# Shaping a minibinder for a Helicobacter bilis laccase domain-containing protein

The starting design is a 72-residue minibinder that lays its second strand alongside a strand of the target, a laccase domain-containing protein from Helicobacter bilis.

Starting design: DSEIIVIVYEDYFIAIAKNLPEPLQVVFKDGKFVYLYNGKEISKEEFLEIIKKEGKLIYEDDEAKVYQYKAN

Target: MSMVADCNPILVYAKSQNVFAVLHAGRLGVCSKILTHALMLFMRDYGVKTQDICIFIGASIRKCCYKIDKNLALKLIQEFGEKYVICENNSYKFDMIGLLCDEIESFDISLSQVEIYPNCSCCDESYFSYRKENVTGRFGLFANLCD

Backbone hydrogen bonds join binder Ala15, Ala17 and Asn19 to target Val22, Phe20 and Asn18. Binder Ile14 and Ile16 reach toward helical parts of the target, while binder Phe28 and Phe33 rest on its strands.

All structures and binding outcomes here are computed predictions, not measurements. Each candidate mutates the parent sequence, meaning the best binder so far, and its mutations carry forward only if it ranks higher.

## The paired strand and the target's sheet

What do A15Y and L20S do together?

Prediction: The candidate ranks about level with the parent sequence, which stays. Binder Tyr15 keeps the backbone bond and adds packing against target Phe20 and Val22, while Ser20 gives up leucine's faint contact with target Phe142. There appears to be room for a ring at position 15.

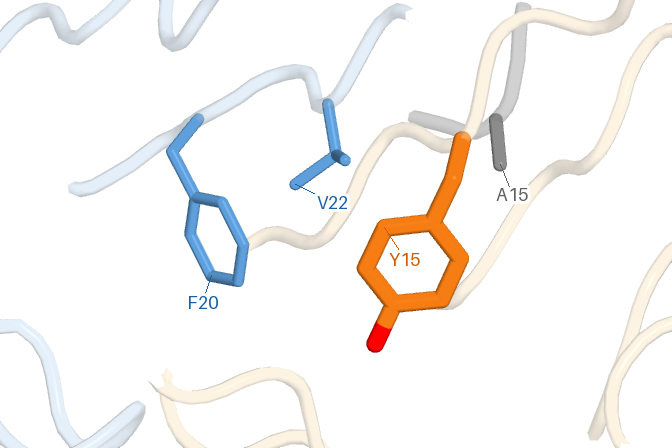
A15Y beside target Phe20 and Val22, with the old side chain gray, the new one orange and target residues blue. Each close-up shows one of several predicted models, with close polar atoms joined by dashes; the description keeps to bonds found in a majority of the models.

How does I16G fare?

Prediction: It is expected to reduce affinity. Binder Ile16 sits against target Ala21, Leu41 and Tyr46, whereas the glycine variant cannot be placed reliably. Glycine removes a hydrophobic side chain and favors strands poorly, and either effect could matter.

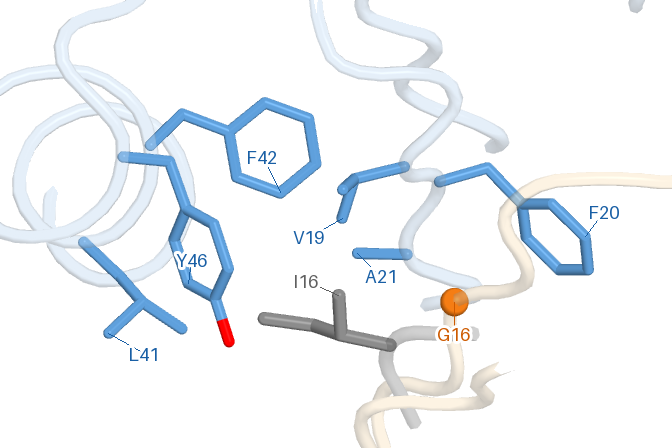
I16G near target Ala21, Leu41 and Tyr46.

What follows from E3I with F33Y?

Prediction: Predicted affinity decreases. Binder Glu3 only grazes target Tyr46, but Phe33 nestles among target Pro9, Ile10, Leu11, Val22 and His24. The candidate has no dependable binding mode, perhaps because this largely nonpolar patch suits a hydroxyl poorly, although neither mutation is isolated.

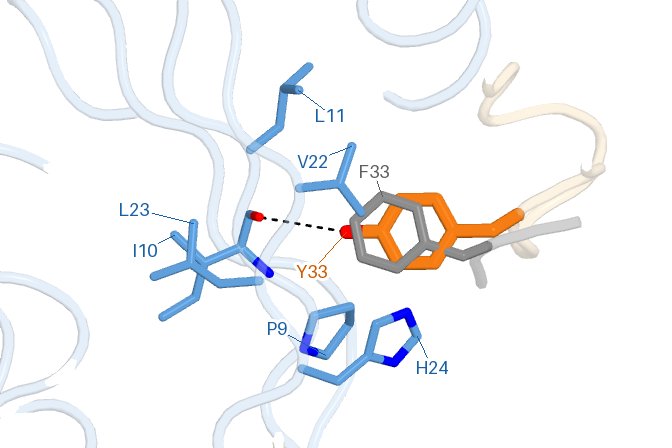
F33Y among target Pro9, Leu11, Val22 and His24.

Where do I5Y, V27W, D30V and F33T leave the design?

Prediction: It ranks lower. Its placement becomes uncertain, and of the replaced binder residues only Phe33 makes substantial contact in the parent. Small, polar threonine may cover that patch badly, but the other mutations could contribute.

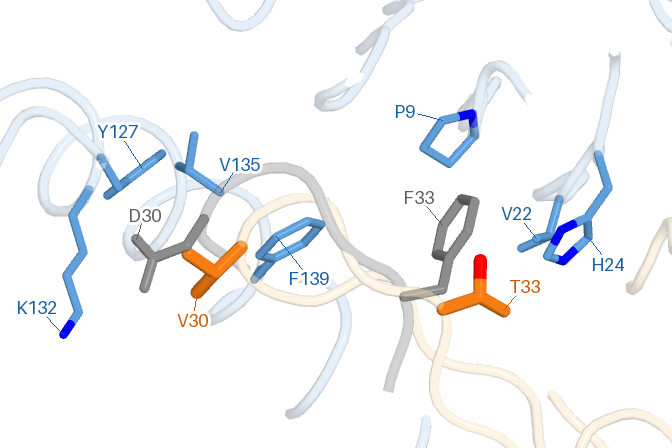
F33T and D30V with target Pro9, Val22, His24 and Lys132.

## The loop after the paired strand, and its neighbors

What does L20A do alone?

Prediction: It is expected to enhance affinity, and it enters the parent sequence. Binder Leu20 merely brushes target Phe142, and Ala20 has no persistent partner, so the contacts do not explain the gain.

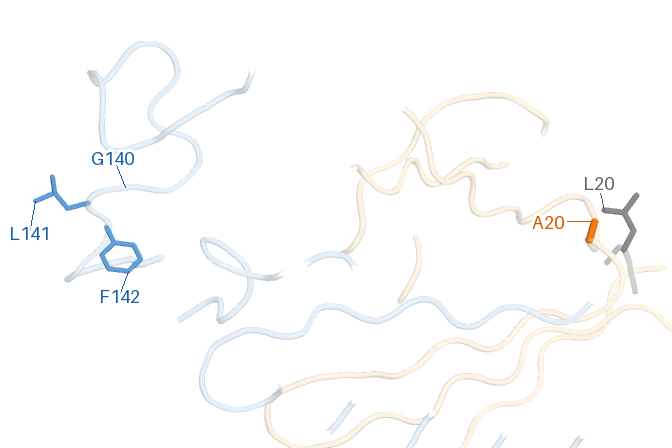
L20A near target Gly140, Leu141 and Phe142.

How do V8L and N19G compare?

Prediction: This candidate ranks higher, and both mutations are kept. Binder position 8 stays off the interface, while Gly19 drops asparagine's additional hydrogen bond to target Asn18 but retains the backbone one. The binder shifts, bringing its Ile7 against target Leu41 and its Ala15 against target Val22, while its Phe28 leaves target Gly58. Glycine's flexibility may permit this adjustment, though Leu8 could also act through the fold.

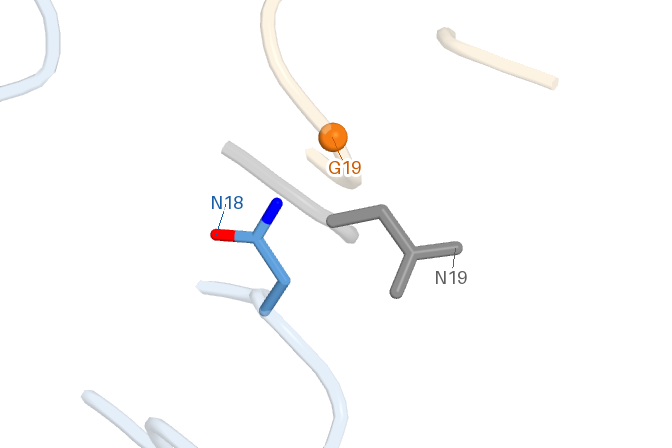
N19G beside target Asn18.

What comes of A15V, G19N, A20Q and K44T?

Prediction: Predicted affinity decreases. Binder Val15 preserves alanine's contacts, Gln20 reaches target Phe20, and Asn19 hydrogen-bonds to target Asn18 without the backbone pairing. Binder position 44 trades target Met3 and His24 for Val4. Elsewhere, binder Ile7 leaves target Leu41 and binder Ile16 leaves target Ala21, losses that may outweigh the new contacts.

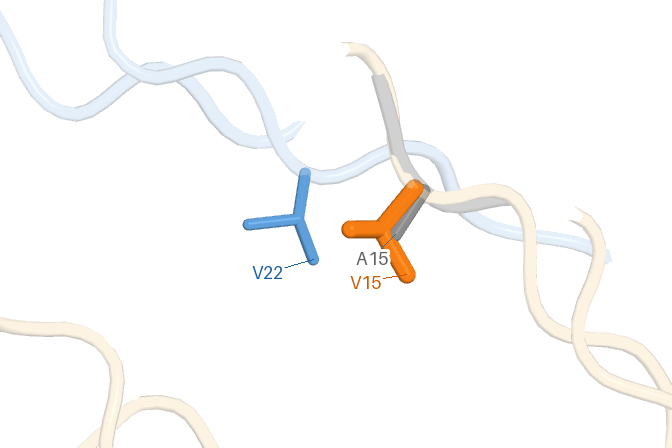
A15V beside target Val22.

What happens with A15N and E45K?

Prediction: The candidate ranks far lower. In the parent, binder Ala15 bonds and packs with target Val22, while Glu45 hardly reaches target Met3. No reliable arrangement emerges afterward. Asparagine, polar and a weak strand former, is a plausible but unproven cause.

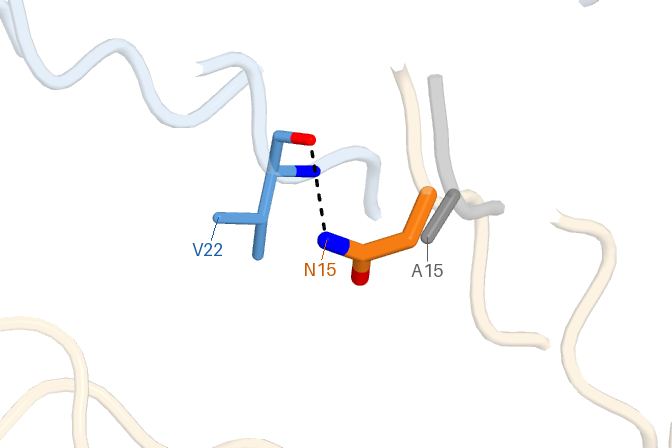
A15N beside target Val22.

## Across the binder's sheet

How does the set F13T, A15L, F33V and E45N perform?

Prediction: It is expected to reduce affinity sharply. The parent's Phe13 lies on target His24, its Ala15 on target Val22 and its Phe33 on the patch around target Pro9. The candidate cannot be positioned with confidence, possibly because removing both rings strips away too much packing surface.

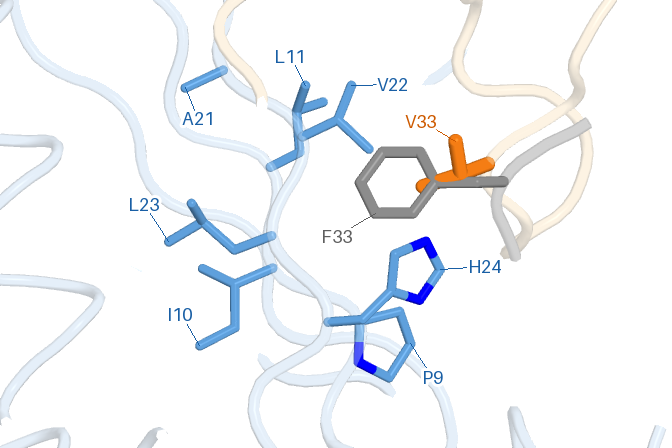
F33V, overlaid on the earlier design's pose, with target Pro9, Leu11, Val22 and His24.

What is the effect of K18R with D30N?

Prediction: The pair ranks lower. Binder Arg18 keeps the hydrogen bond to the backbone of target Gln17 but lacks lysine's packing against target Val19 and Tyr46. Binder Gly19 also loses its backbone bond, while position 30 remains peripheral. Equal charge, it seems, does not ensure equal fit.

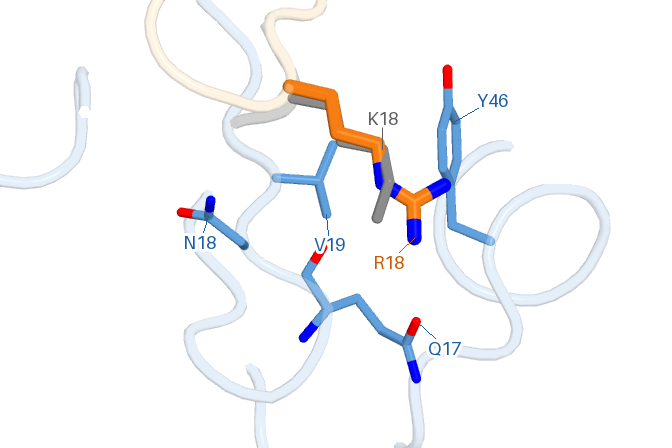
K18R near target Gln17, Val19 and Tyr46.

What do I5S, K18A, G19Y and A20L bring?

Prediction: Modelled affinity decreases. Binder Ala18 exchanges lysine's contacts for a backbone hydrogen bond to target Asn18, and Tyr19 leans on that residue instead of pairing with it. Binder Leu20 meets target Phe20, while Ser5 has no lasting contact. The binder shifts and gains some packing, but its Ile7 and Ile16 both leave target Leu41, which may be costly.

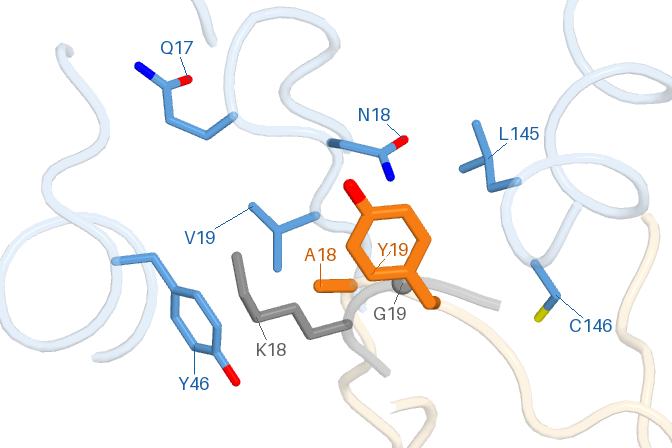
K18A and G19Y with target Gln17, Asn18, Val19 and Tyr46.

How does I16L compare?

Prediction: It ranks lower. Binder Leu16 retains isoleucine's partners and adds target Val19 and Phe42, and in the shifted complex binder Tyr9 hydrogen-bonds to target His37. These gains do not explain the result. Isoleucine's branching near the backbone may support the strand better than either leucine or glycine.

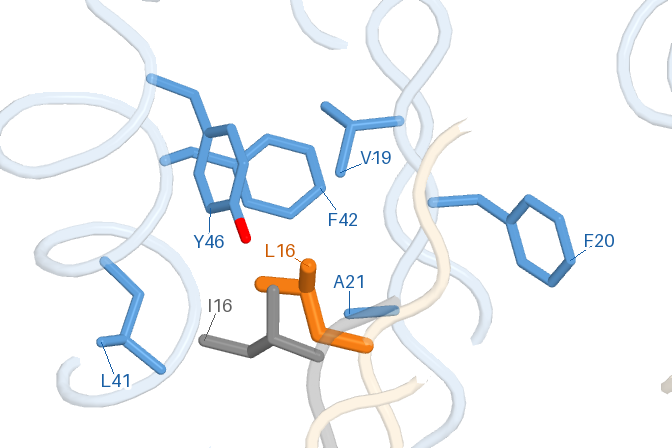
I16L among target Val19, Ala21, Leu41, Phe42 and Tyr46.

## Around target His24

What results from F13W and K56E?

Prediction: Predicted affinity increases, making this the parent sequence. Binder Trp13 rests on target His24 as phenylalanine does, and position 56 has no stable contact either way. The binder moves, but the contacts do not reveal which mutation helps.

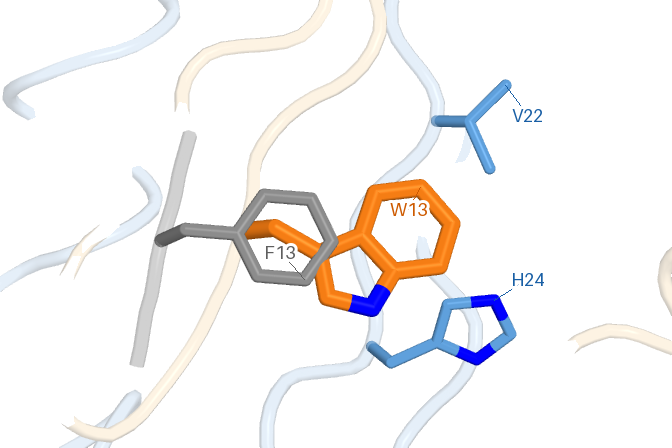
F13W beside target Val22 and His24.

Where do W13F, P21K, V26I and F33I place the candidate?

Prediction: It ranks higher, and all are carried forward. Binder Phe13 still meets target His24, Ile26 keeps valine's contacts with target Phe20 and Val22, and Lys21 loses a marginal contact with target Ala143. Binder Ile33 holds target Pro9, Val22 and His24 but releases Ile10 and Leu11, while binder Phe28 picks up target Ile10. Some contacts at binder positions 15, 16 and 19 disappear. Hydrophobic repacking may compensate, and position 33 evidently needs no ring in this setting.

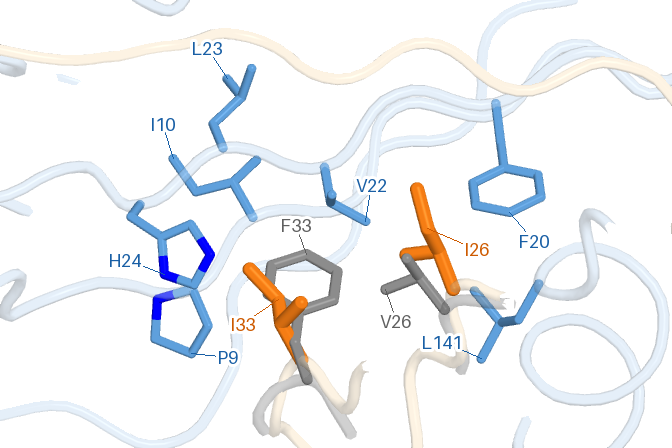
F33I and V26I with target Pro9, Phe20, Val22 and His24.

What happens with L8Y, E22W, Q25M and Y35F?

Prediction: Computed affinity decreases steeply. Binder Tyr35 hydrogen-bonds and packs with target His24, whereas Phe35 does neither. Binder Met25 gains target Cys146, and positions 8 and 22 remain off the interface. Contacts with target His37 and Leu41 are also lost. The missing hydroxyl is a reasonable suspect, though it is not tested alone.

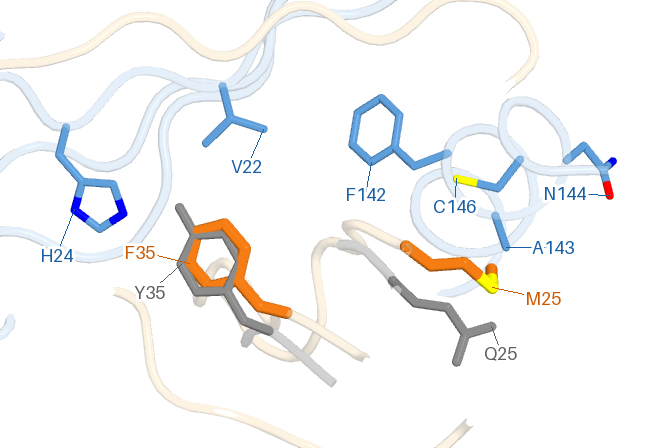
Q25M and Y35F with target His24 and Cys146.

## The ends of the paired strand

How do D11P and I14R fare?

Prediction: They are expected to reduce affinity greatly. Binder Asp11 only skims target Leu28, but Ile14 fits among target Leu23, Ile34, His37 and Ala38. The candidate yields no trustworthy complex. Burying arginine's charge there is probably unfavorable, and proline may also distort the loop.

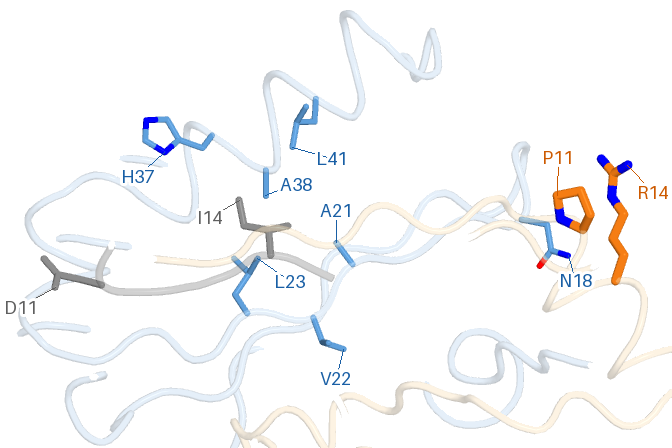
I14R and D11P, overlaid on the earlier design's pose, with target Leu23, His37 and Ala38.

What do A17G and G19N do?

Prediction: The candidate ranks lower. Binder Gly17 keeps the backbone bond to target Phe20 but loses alanine's packing against it, while Asn19 gains a hydrogen bond to target Asn18. The lost methyl group or a less adaptable loop could be responsible.

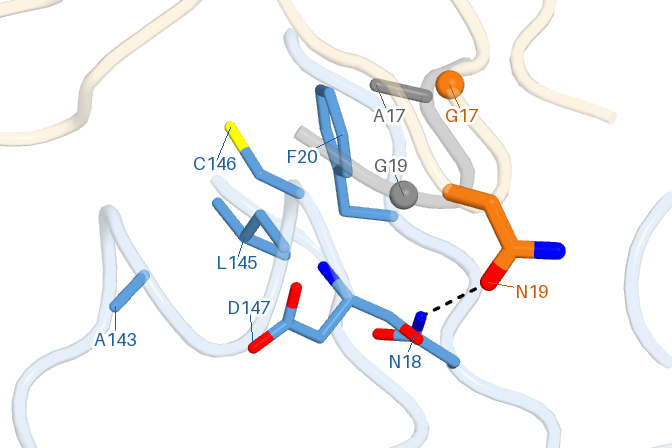
A17G and G19N beside target Asn18 and Phe20.

## The whole interface

The best design overall carries V8L, N19G, L20A, P21K, V26I, F33I and K56E. It ranks far higher than the start, and its interface is predicted with confidence.

Final design: DSEIIVILYEDYFIAIAKGAKEPLQIVFKDGKIVYLYNGKEISKEEFLEIIKKEGELIYEDDEAKVYQYKAN

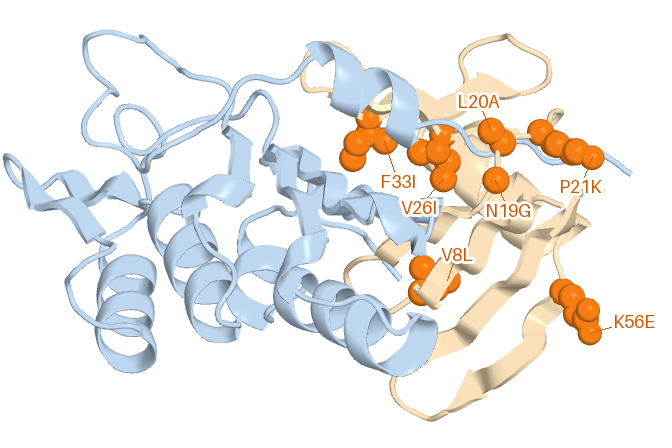
The final complex, with the target pale blue, the binder pale orange and side chains that differ from the start as orange spheres.

The predictions favor a binder strand that pairs with target Val22 and Phe20 through Ala15 and Ala17, although tyrosine appears tolerated at position 15. Toward the target's helices they favor hydrophobic side chains at binder Ile7, Ile14 and Ile16, with Tyr12 hydrogen-bonding to target His37. In the binder's following loop, small residues do best: alanine at 20 and, less certainly, glycine at 19.

Over the target's sheet, the favored binder surface is nonpolar, with Ile26, Phe28 and isoleucine or phenylalanine at 33. Polar links complete it: binder Tyr35 hydrogen-bonds to target His24, binder Gly31 pairs with target Ala59, and binder Lys44 forms a salt bridge with target Asp6.

The clearest substitutions to avoid are glycine and leucine at binder position 16. Combined mutations also argue, more tentatively, against charge at 14, asparagine at 15, glycine at 17, replacing Lys18, small or hydroxyl-bearing residues at 33, and removing the hydroxyl of Tyr35.